# Side-chain replacements in a nanobody against a cold-shock protein

The target is a cold-shock DNA-binding family protein from Acetobacteraceae.

Target sequence: MPTGTVVWYQAHKGYGFIRPDDGGPDVMVHASVVEAAGRRELKKGEEITYEATQLPKKPAPIVTRIAPG

Starting nanobody, numbered sequentially along the chain: QVQLVESVGGLVQPGDSLRLSCAASGPSERINIMAWFRQVPGKEREFVSHIFDSGYAEYADSVEGRFTISRDSAKRTVYLQMNTLAPEDTAAYYCAAIIFKRRSGGYVDVEYSWGQGTLVTVSS

Computed backbone of the complex, before any changes:
Amino acid sequence: MPTGTVVWYQAHKGYGFIRPDDGGPDVMVHASVVEAAGRRELKKGEEITYEATQLPKKPAPIVTRIAPG
Amino acid sequence: QVQLVESVGGLVQPGDSLRLSCAASGPSERINIMAWFRQVPGKEREFVSHIFDSGYAEYADSVEGRFTISRDSAKRTVYLQMNTLAPEDTAAYYCAAIIFKRRSGGYVDVEYSWGQGTLVTVSS
Repeated sequence: MPTGTVVWYQAHKGYGFIRPDDGGPDVMVHASVVEAAGRRELKKGEEITYEATQLPKKPAPIVTRIAPG
Repeated sequence: QVQLVESVGGLVQPGDSLRLSCAASGPSERINIMAWFRQVPGKEREFVSHIFDSGYAEYADSVEGRFTISRDSAKRTVYLQMNTLAPEDTAAYYCAAIIFKRRSGGYVDVEYSWGQGTLVTVSS
């Protein structure tokens, strides 16, 4: 599973970004995915193991799962 | 699966305004992100704007200050108010929706739906 570092997560906005460890563009993580992992937030600089998928015609992947905290 | 239908676009003059709408039908699921993209023939589809279920919106640099995305209180219709239109805004405009469906084991399925597109032409 890919790993990355939380760039920022803002619960009031309902999303954040993870920077992949192996390069590529930052990937978006929605609050629904964070909550599905049993968490309320992600902290800037936190190392995250995640899964992502490329949606048709979207330029960057979107996170579908993060490892339980 | 959610189905998206854009309003009829139009032929307008430079400097005019036009408002697009996109209505979702089908399952009564909460739509987490609604977005607008556009495509000039022969080019790749490009991001215009999106709005999250939190109400937070983002815009491409080329439209910021001129376009406004909004959604109704039911959050099943998204609007794009396009002001100060210029010939470079001529494109097919597509509505998109993202739904996150929680599954067991902490997995989330992502449903990504597109509308059929609507043409906006800004004549010179």

All structures and binding outcomes here are computed predictions, not measurements.

## 1. Position 56

Serine in place of the binder's Tyr56, in CDR2, is predicted to improve binding. The tyrosine lies against target Lys13 and Tyr15, whereas serine touches only Lys13. Elsewhere, binder Phe37 reaches target Pro59 and binder Glu58 reaches target Phe17, while some contacts disappear, including a hydrogen bond from binder Asp53 to target His30. A smaller side chain may let the binder settle more comfortably. This variant becomes the baseline.

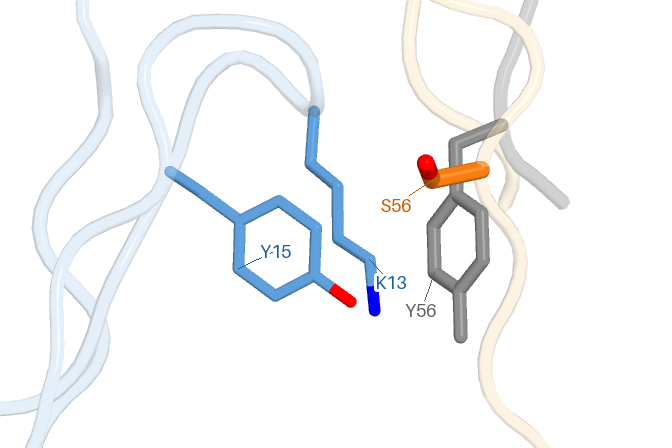
Serine in place of Tyr56 beside target Lys13 and Tyr15, with the old side chain gray, the new one orange and target residues blue. Dashes in these pictures mark polar contacts in a single prediction; some don't hold up in repeat predictions, and the text doesn't count them.

## 2. Position 107

Arginine in place of the binder's Tyr107, in CDR3, leaves predicted binding about the same. Both side chains rest against target Arg65, so the aromatic ring seems dispensable for that contact. Binder Glu58 loses touch with target Phe17. The baseline keeps tyrosine.

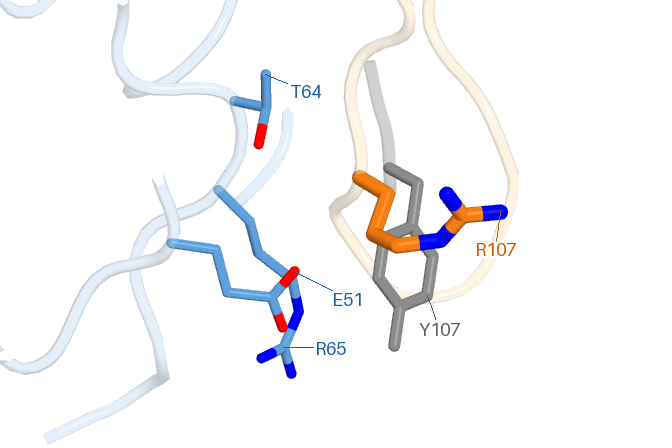
Arginine in place of Tyr107, with target Glu51, Thr64 and Arg65.

## 3. Positions 52 and 102

Tyrosine in place of the binder's Phe52 (CDR2), together with phenylalanine in place of its Arg102 (CDR3), is predicted to impair binding severely. In the baseline, Phe52 sits against target Tyr15, Met28 and His30, while Arg102 touches target Ala36 and hydrogen-bonds to the backbone of target Glu35. The variant has no reliable modelled placement, and this pairing cannot tell us which replacement is responsible. Neither is kept.

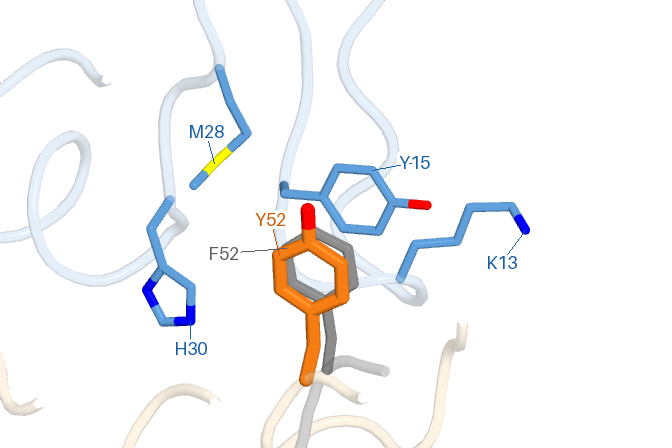
Tyrosine in place of Phe52, with target Lys13, Tyr15, Met28 and His30.

## 4. Position 106

Valine in place of the binder's Gly106, in CDR3, makes little difference to predicted binding. Glycine only grazes target Ala36, while valine reaches target Ala36, Ala37 and Arg65. Added contact, then, need not bring a predicted gain. Glycine stays.

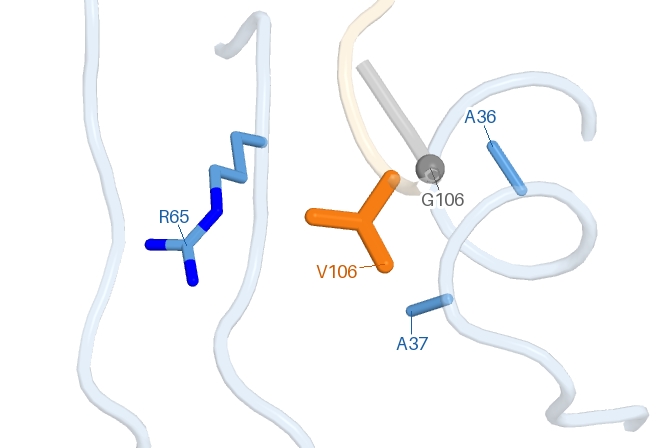
Valine in place of Gly106, with target Ala36, Ala37 and Arg65.

## 5. Position 102

Tryptophan in place of the binder's Arg102 is predicted to weaken binding. It still touches target Ala36 but loses the hydrogen bond to the backbone of target Glu35. Farther away, binder Phe37 shifts from target Pro59 to Lys58, and binder Glu58 leaves target Phe17. The bulky ring may suit this spot beside the target's helix poorly. The baseline is unchanged.

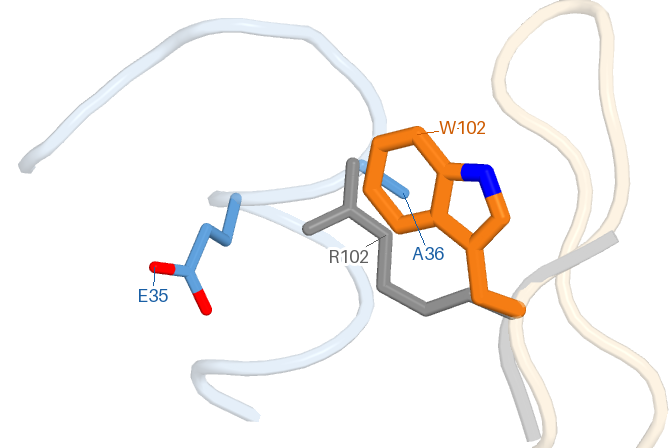
Tryptophan in place of Arg102, with target Glu35 and Ala36.

## 6. Position 112

Phenylalanine in place of the binder's Tyr112, in CDR3, gives a predicted gain. Either ring lies against Leu55 and Lys58 in a target loop, and binder Phe37 now also touches that lysine. Only a hydroxyl is removed, so a plausible reading is that leucine and the hydrocarbon stem of lysine prefer a wholly nonpolar neighbour. Phe112 joins the baseline.

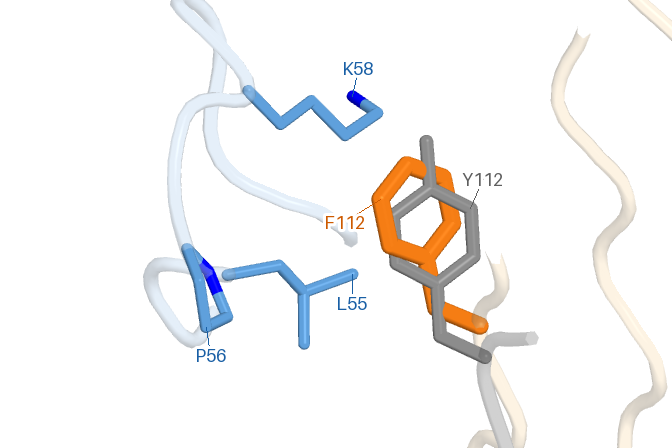
Phenylalanine in place of Tyr112, with target Leu55, Pro56 and Lys58.

## 7. Position 56

Lysine in place of the binder's Ser56 is predicted to weaken binding greatly. Like serine, it touches target Lys13, but it brings two positive charges close together. Binder Ser54 loses its packing against Lys13, and binder Phe37 and Glu58 part from target Pro59 and Phe17, respectively. Repulsion and extra length may both contribute. Serine remains.

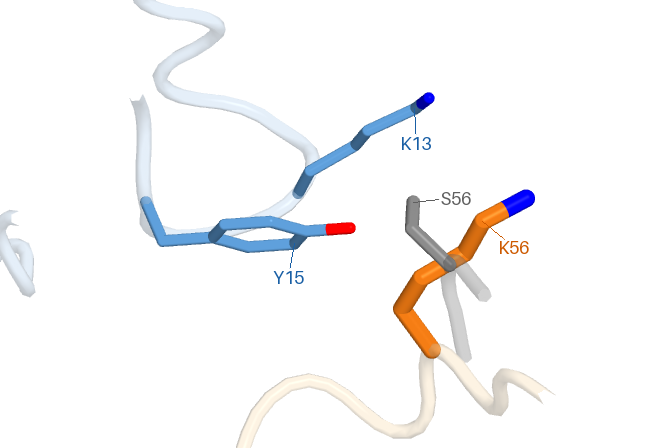
Lysine in place of Ser56, with target Lys13 and Tyr15.

## 8. Position 107

Arginine in place of the binder's Tyr107, now with Phe112 present, again leaves predicted binding essentially unchanged. In this baseline, tyrosine hydrogen-bonds to target Glu51 as well as touching target Arg65. Arginine keeps only the Arg65 contact, which suggests that the hydrogen bond contributes little. The variant is set aside.

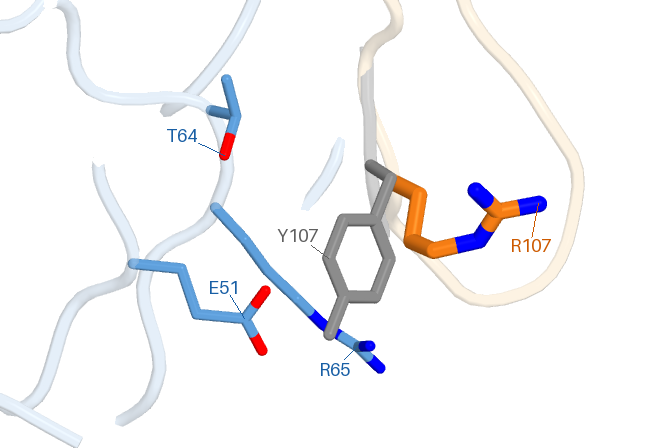
Arginine in place of Tyr107, near target Glu51, Thr64 and Arg65.

## 9. Position 52

Tyrosine in place of the binder's Phe52, this time alone, produces a large predicted loss. The ring still meets target Tyr15, Met28 and His30, but binder Phe37 loses target Pro59 and binder Glu58 loses target Phe17. The added hydroxyl may crowd the site or be buried without a partner, nudging the whole binder. This replacement could by itself account for the outcome of variant 3. Phe52 is retained.

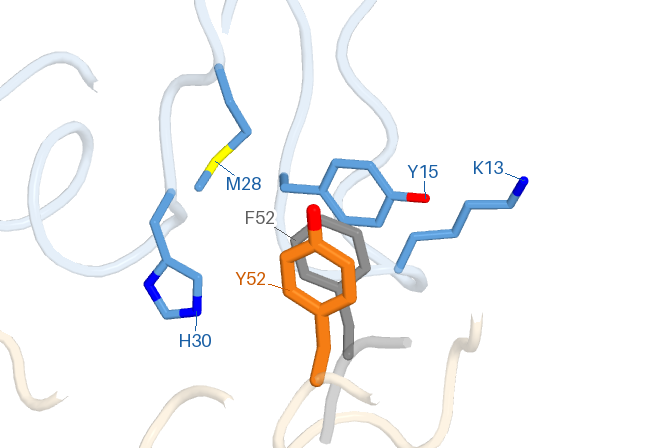
Tyrosine in place of Phe52, beside target Lys13, Tyr15, Met28 and His30.

## 10. Positions 103 and 107

Glycine in place of the binder's Arg103 and arginine in place of its Tyr107, both in CDR3, are together predicted to strengthen binding. Neither residue at 103 touches the target consistently. Arg107 replaces tyrosine's hydrogen bond to target Glu51 with a salt bridge and lies against target Thr64 and Arg65, despite sharing the latter's charge. Binder Val108 gains target Ser32, while binder Phe100 loses target Val33.

Arg107 alone is neutral on this baseline, so Gly103 appears to matter, perhaps by freeing the loop or reducing its positive charge. Whether glycine would suffice alone is untested. Both enter the baseline.

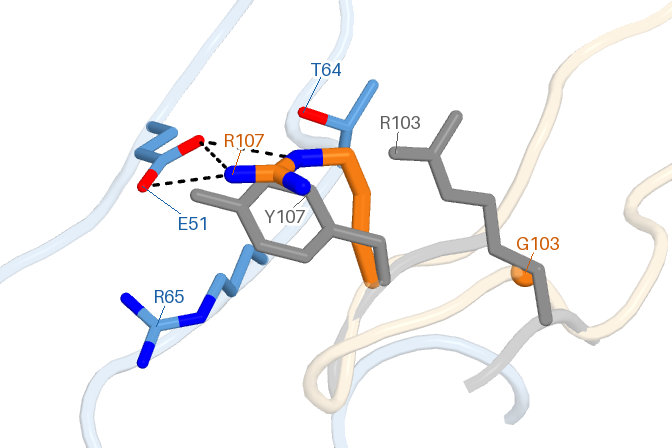
Arginine in place of Tyr107 and glycine in place of Arg103, with target Glu51, Thr64 and Arg65.

## 11. Position 56

Leucine in place of the binder's Ser56 is predicted to impair binding sharply. It adds target Tyr15 to the existing Lys13 contact, yet binder Ile33 loses target His30 and binder Phe37 loses target Pro59. Leucine is uncharged, so repulsion cannot be the whole story at this position. Tyrosine, lysine and leucine all compare poorly with serine, which points to size. The baseline keeps Ser56.

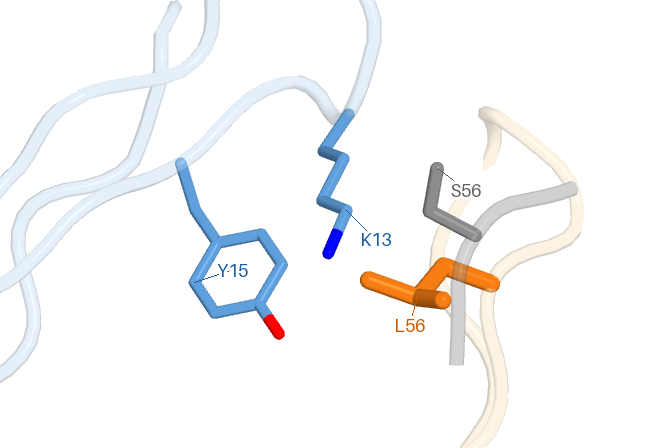
Leucine in place of Ser56, with target Lys13 and Tyr15.

## 12. Position 32

Lysine in place of the binder's Asn32, in CDR1, brings a large predicted loss. Both residues touch target His30. Although binder Asp53 regains its hydrogen bond to that histidine, binder Ile33 loses contact with it, and binder Val108 loses packing against target Ser32 and Thr64. A long, positive side chain may be hard to accommodate beside His30. Asparagine stays.

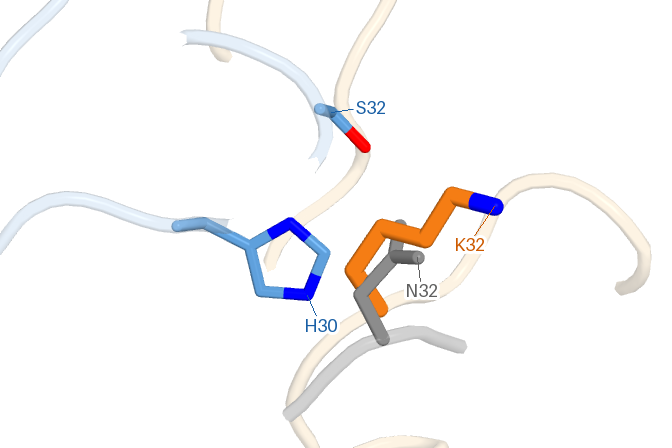
Lysine in place of Asn32, with target His30 and Ser32.

## 13. Positions 58 and 98

Glutamine in place of the binder's Glu58 (CDR2), with serine in place of its Ile98 (CDR3), is predicted to weaken binding drastically. In the baseline, Glu58 hydrogen-bonds to target Tyr15 and lies against Tyr15 and Phe17, while Ile98 touches target Ile62. No dependable binding arrangement emerges for the variant. One replacement removes a charge and the other a hydrophobic side chain, and their effects cannot be separated. Both are dropped.

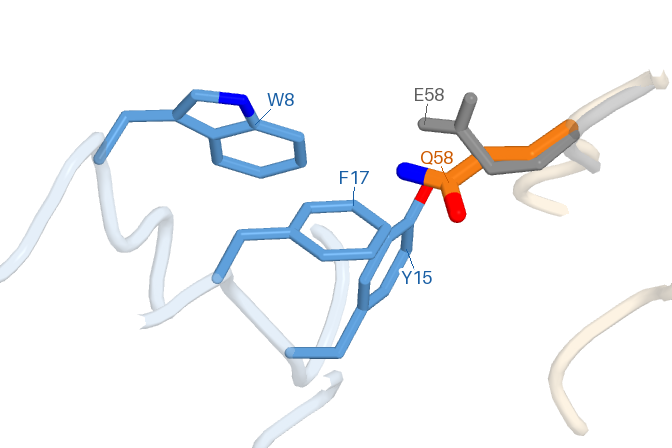
Glutamine in place of Glu58, laid onto the baseline's pose, with target Trp8, Tyr15 and Phe17.

## 14. Position 54

Tryptophan in place of the binder's Ser54, in CDR2, is predicted to impair binding heavily. Serine nestles against target Lys13 and hydrogen-bonds to its backbone. With tryptophan, the binder's position becomes too uncertain to read new contacts. Such a close approach to the target's backbone probably leaves no room for a double ring. Ser54 remains.

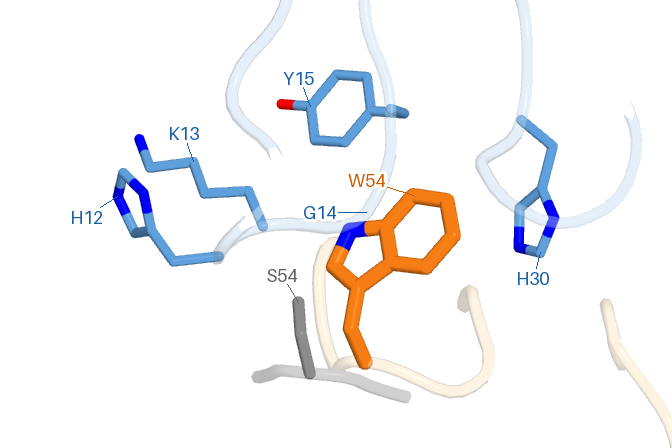
Tryptophan in place of Ser54, with target His12, Lys13, Gly14, Tyr15 and His30.

## 15. Positions 32 and 102

Aspartate in place of the binder's Asn32, with proline in place of its Arg102, is predicted to improve binding. Asp32 keeps the contact with target His30, while Pro102 gives up arginine's contact with target Ala36 and has no regular partner. Binder Phe100 recovers target Val33. A small negative side chain may suit the histidine, and proline may stiffen CDR3 usefully, but neither can be credited separately. Evidently position 102 need not touch the target. Both are carried forward.

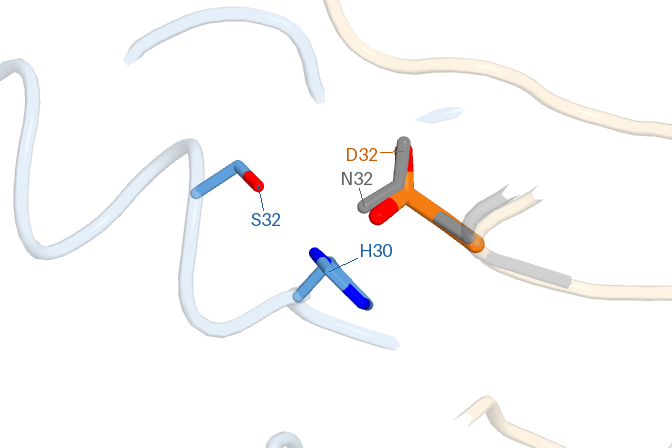
Aspartate in place of Asn32, with target His30 and Ser32.

## 16. Positions 32 and 106

Tyrosine in place of the binder's Asp32, with methionine in place of its Gly106, results in a large predicted loss. Tyr32 still touches target His30, and Met106 rests on target Ala37, which glycine only brushes. Binder Gly105 loses its backbone hydrogen bond to target Arg65, and binder Phe100 and Val108 lose target Val33 and Ser32, respectively. Added bulk at either position could displace CDR3. The baseline stands.

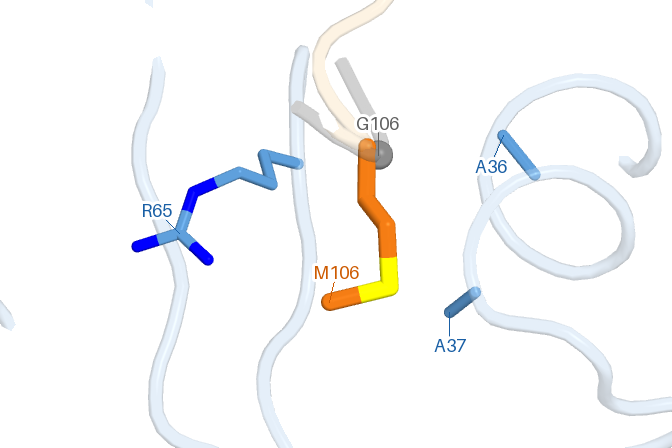
Methionine in place of Gly106, with target Ala36, Ala37 and Arg65.

## What the target favors

The best design is variant 15, carrying Asp32, Ser56, Pro102, Gly103, Arg107 and Phe112. It is predicted to bind far better than the starting nanobody, with a confidently modelled interface.

Final sequence: QVQLVESVGGLVQPGDSLRLSCAASGPSERIDIMAWFRQVPGKEREFVSHIFDSGSAEYADSVEGRFTISRDSAKRTVYLQMNTLAPEDTAAYYCAAIIFKPGSGGRVDVEFSWGQGTLVTVSS

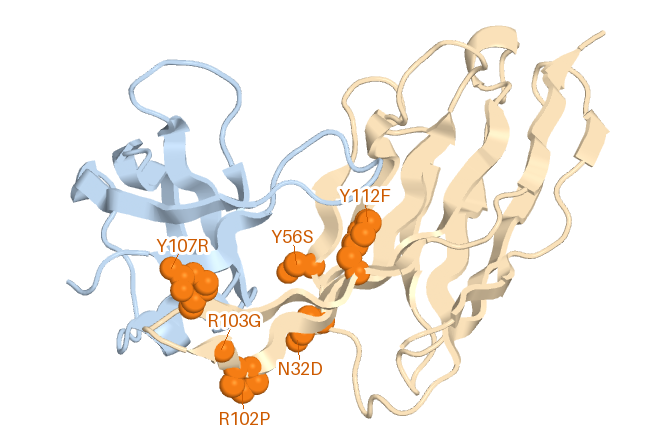
The final complex, with the target pale blue, the binder pale orange and side chains that differ from the start as orange spheres.

Around target Tyr15, Met28 and His30, the predictions favor phenylalanine at binder position 52, with short polar residues nearby: serines at 54 and 56 beside target Lys13, and aspartate or asparagine at 32 beside His30. Binder Glu58 supplies a hydrogen bond to target Tyr15, though its individual importance is untested.

In CDR3, the favored design sets hydrophobic Ile98, Phe100, Val108 and Val110 against the patch around target Val33 and Ile62. Binder Val108 and Gly105 make backbone hydrogen bonds to target Thr64 and Arg65, respectively. Arginine at 107 pairs with target Glu51, but is favored only in company with Gly103. The target's loop from Leu55 to Pro59 prefers phenylalanine to tyrosine at binder position 112, and also meets framework Phe37 and Trp114.

The predictions argue against a ring hydroxyl at binder position 52 or 112, large side chains at 54 or 56, lysine at 32 and tryptophan at 102. They favor compact polar residues beside target Lys13 and His30, and plain hydrophobic side chains against the target's nonpolar patches.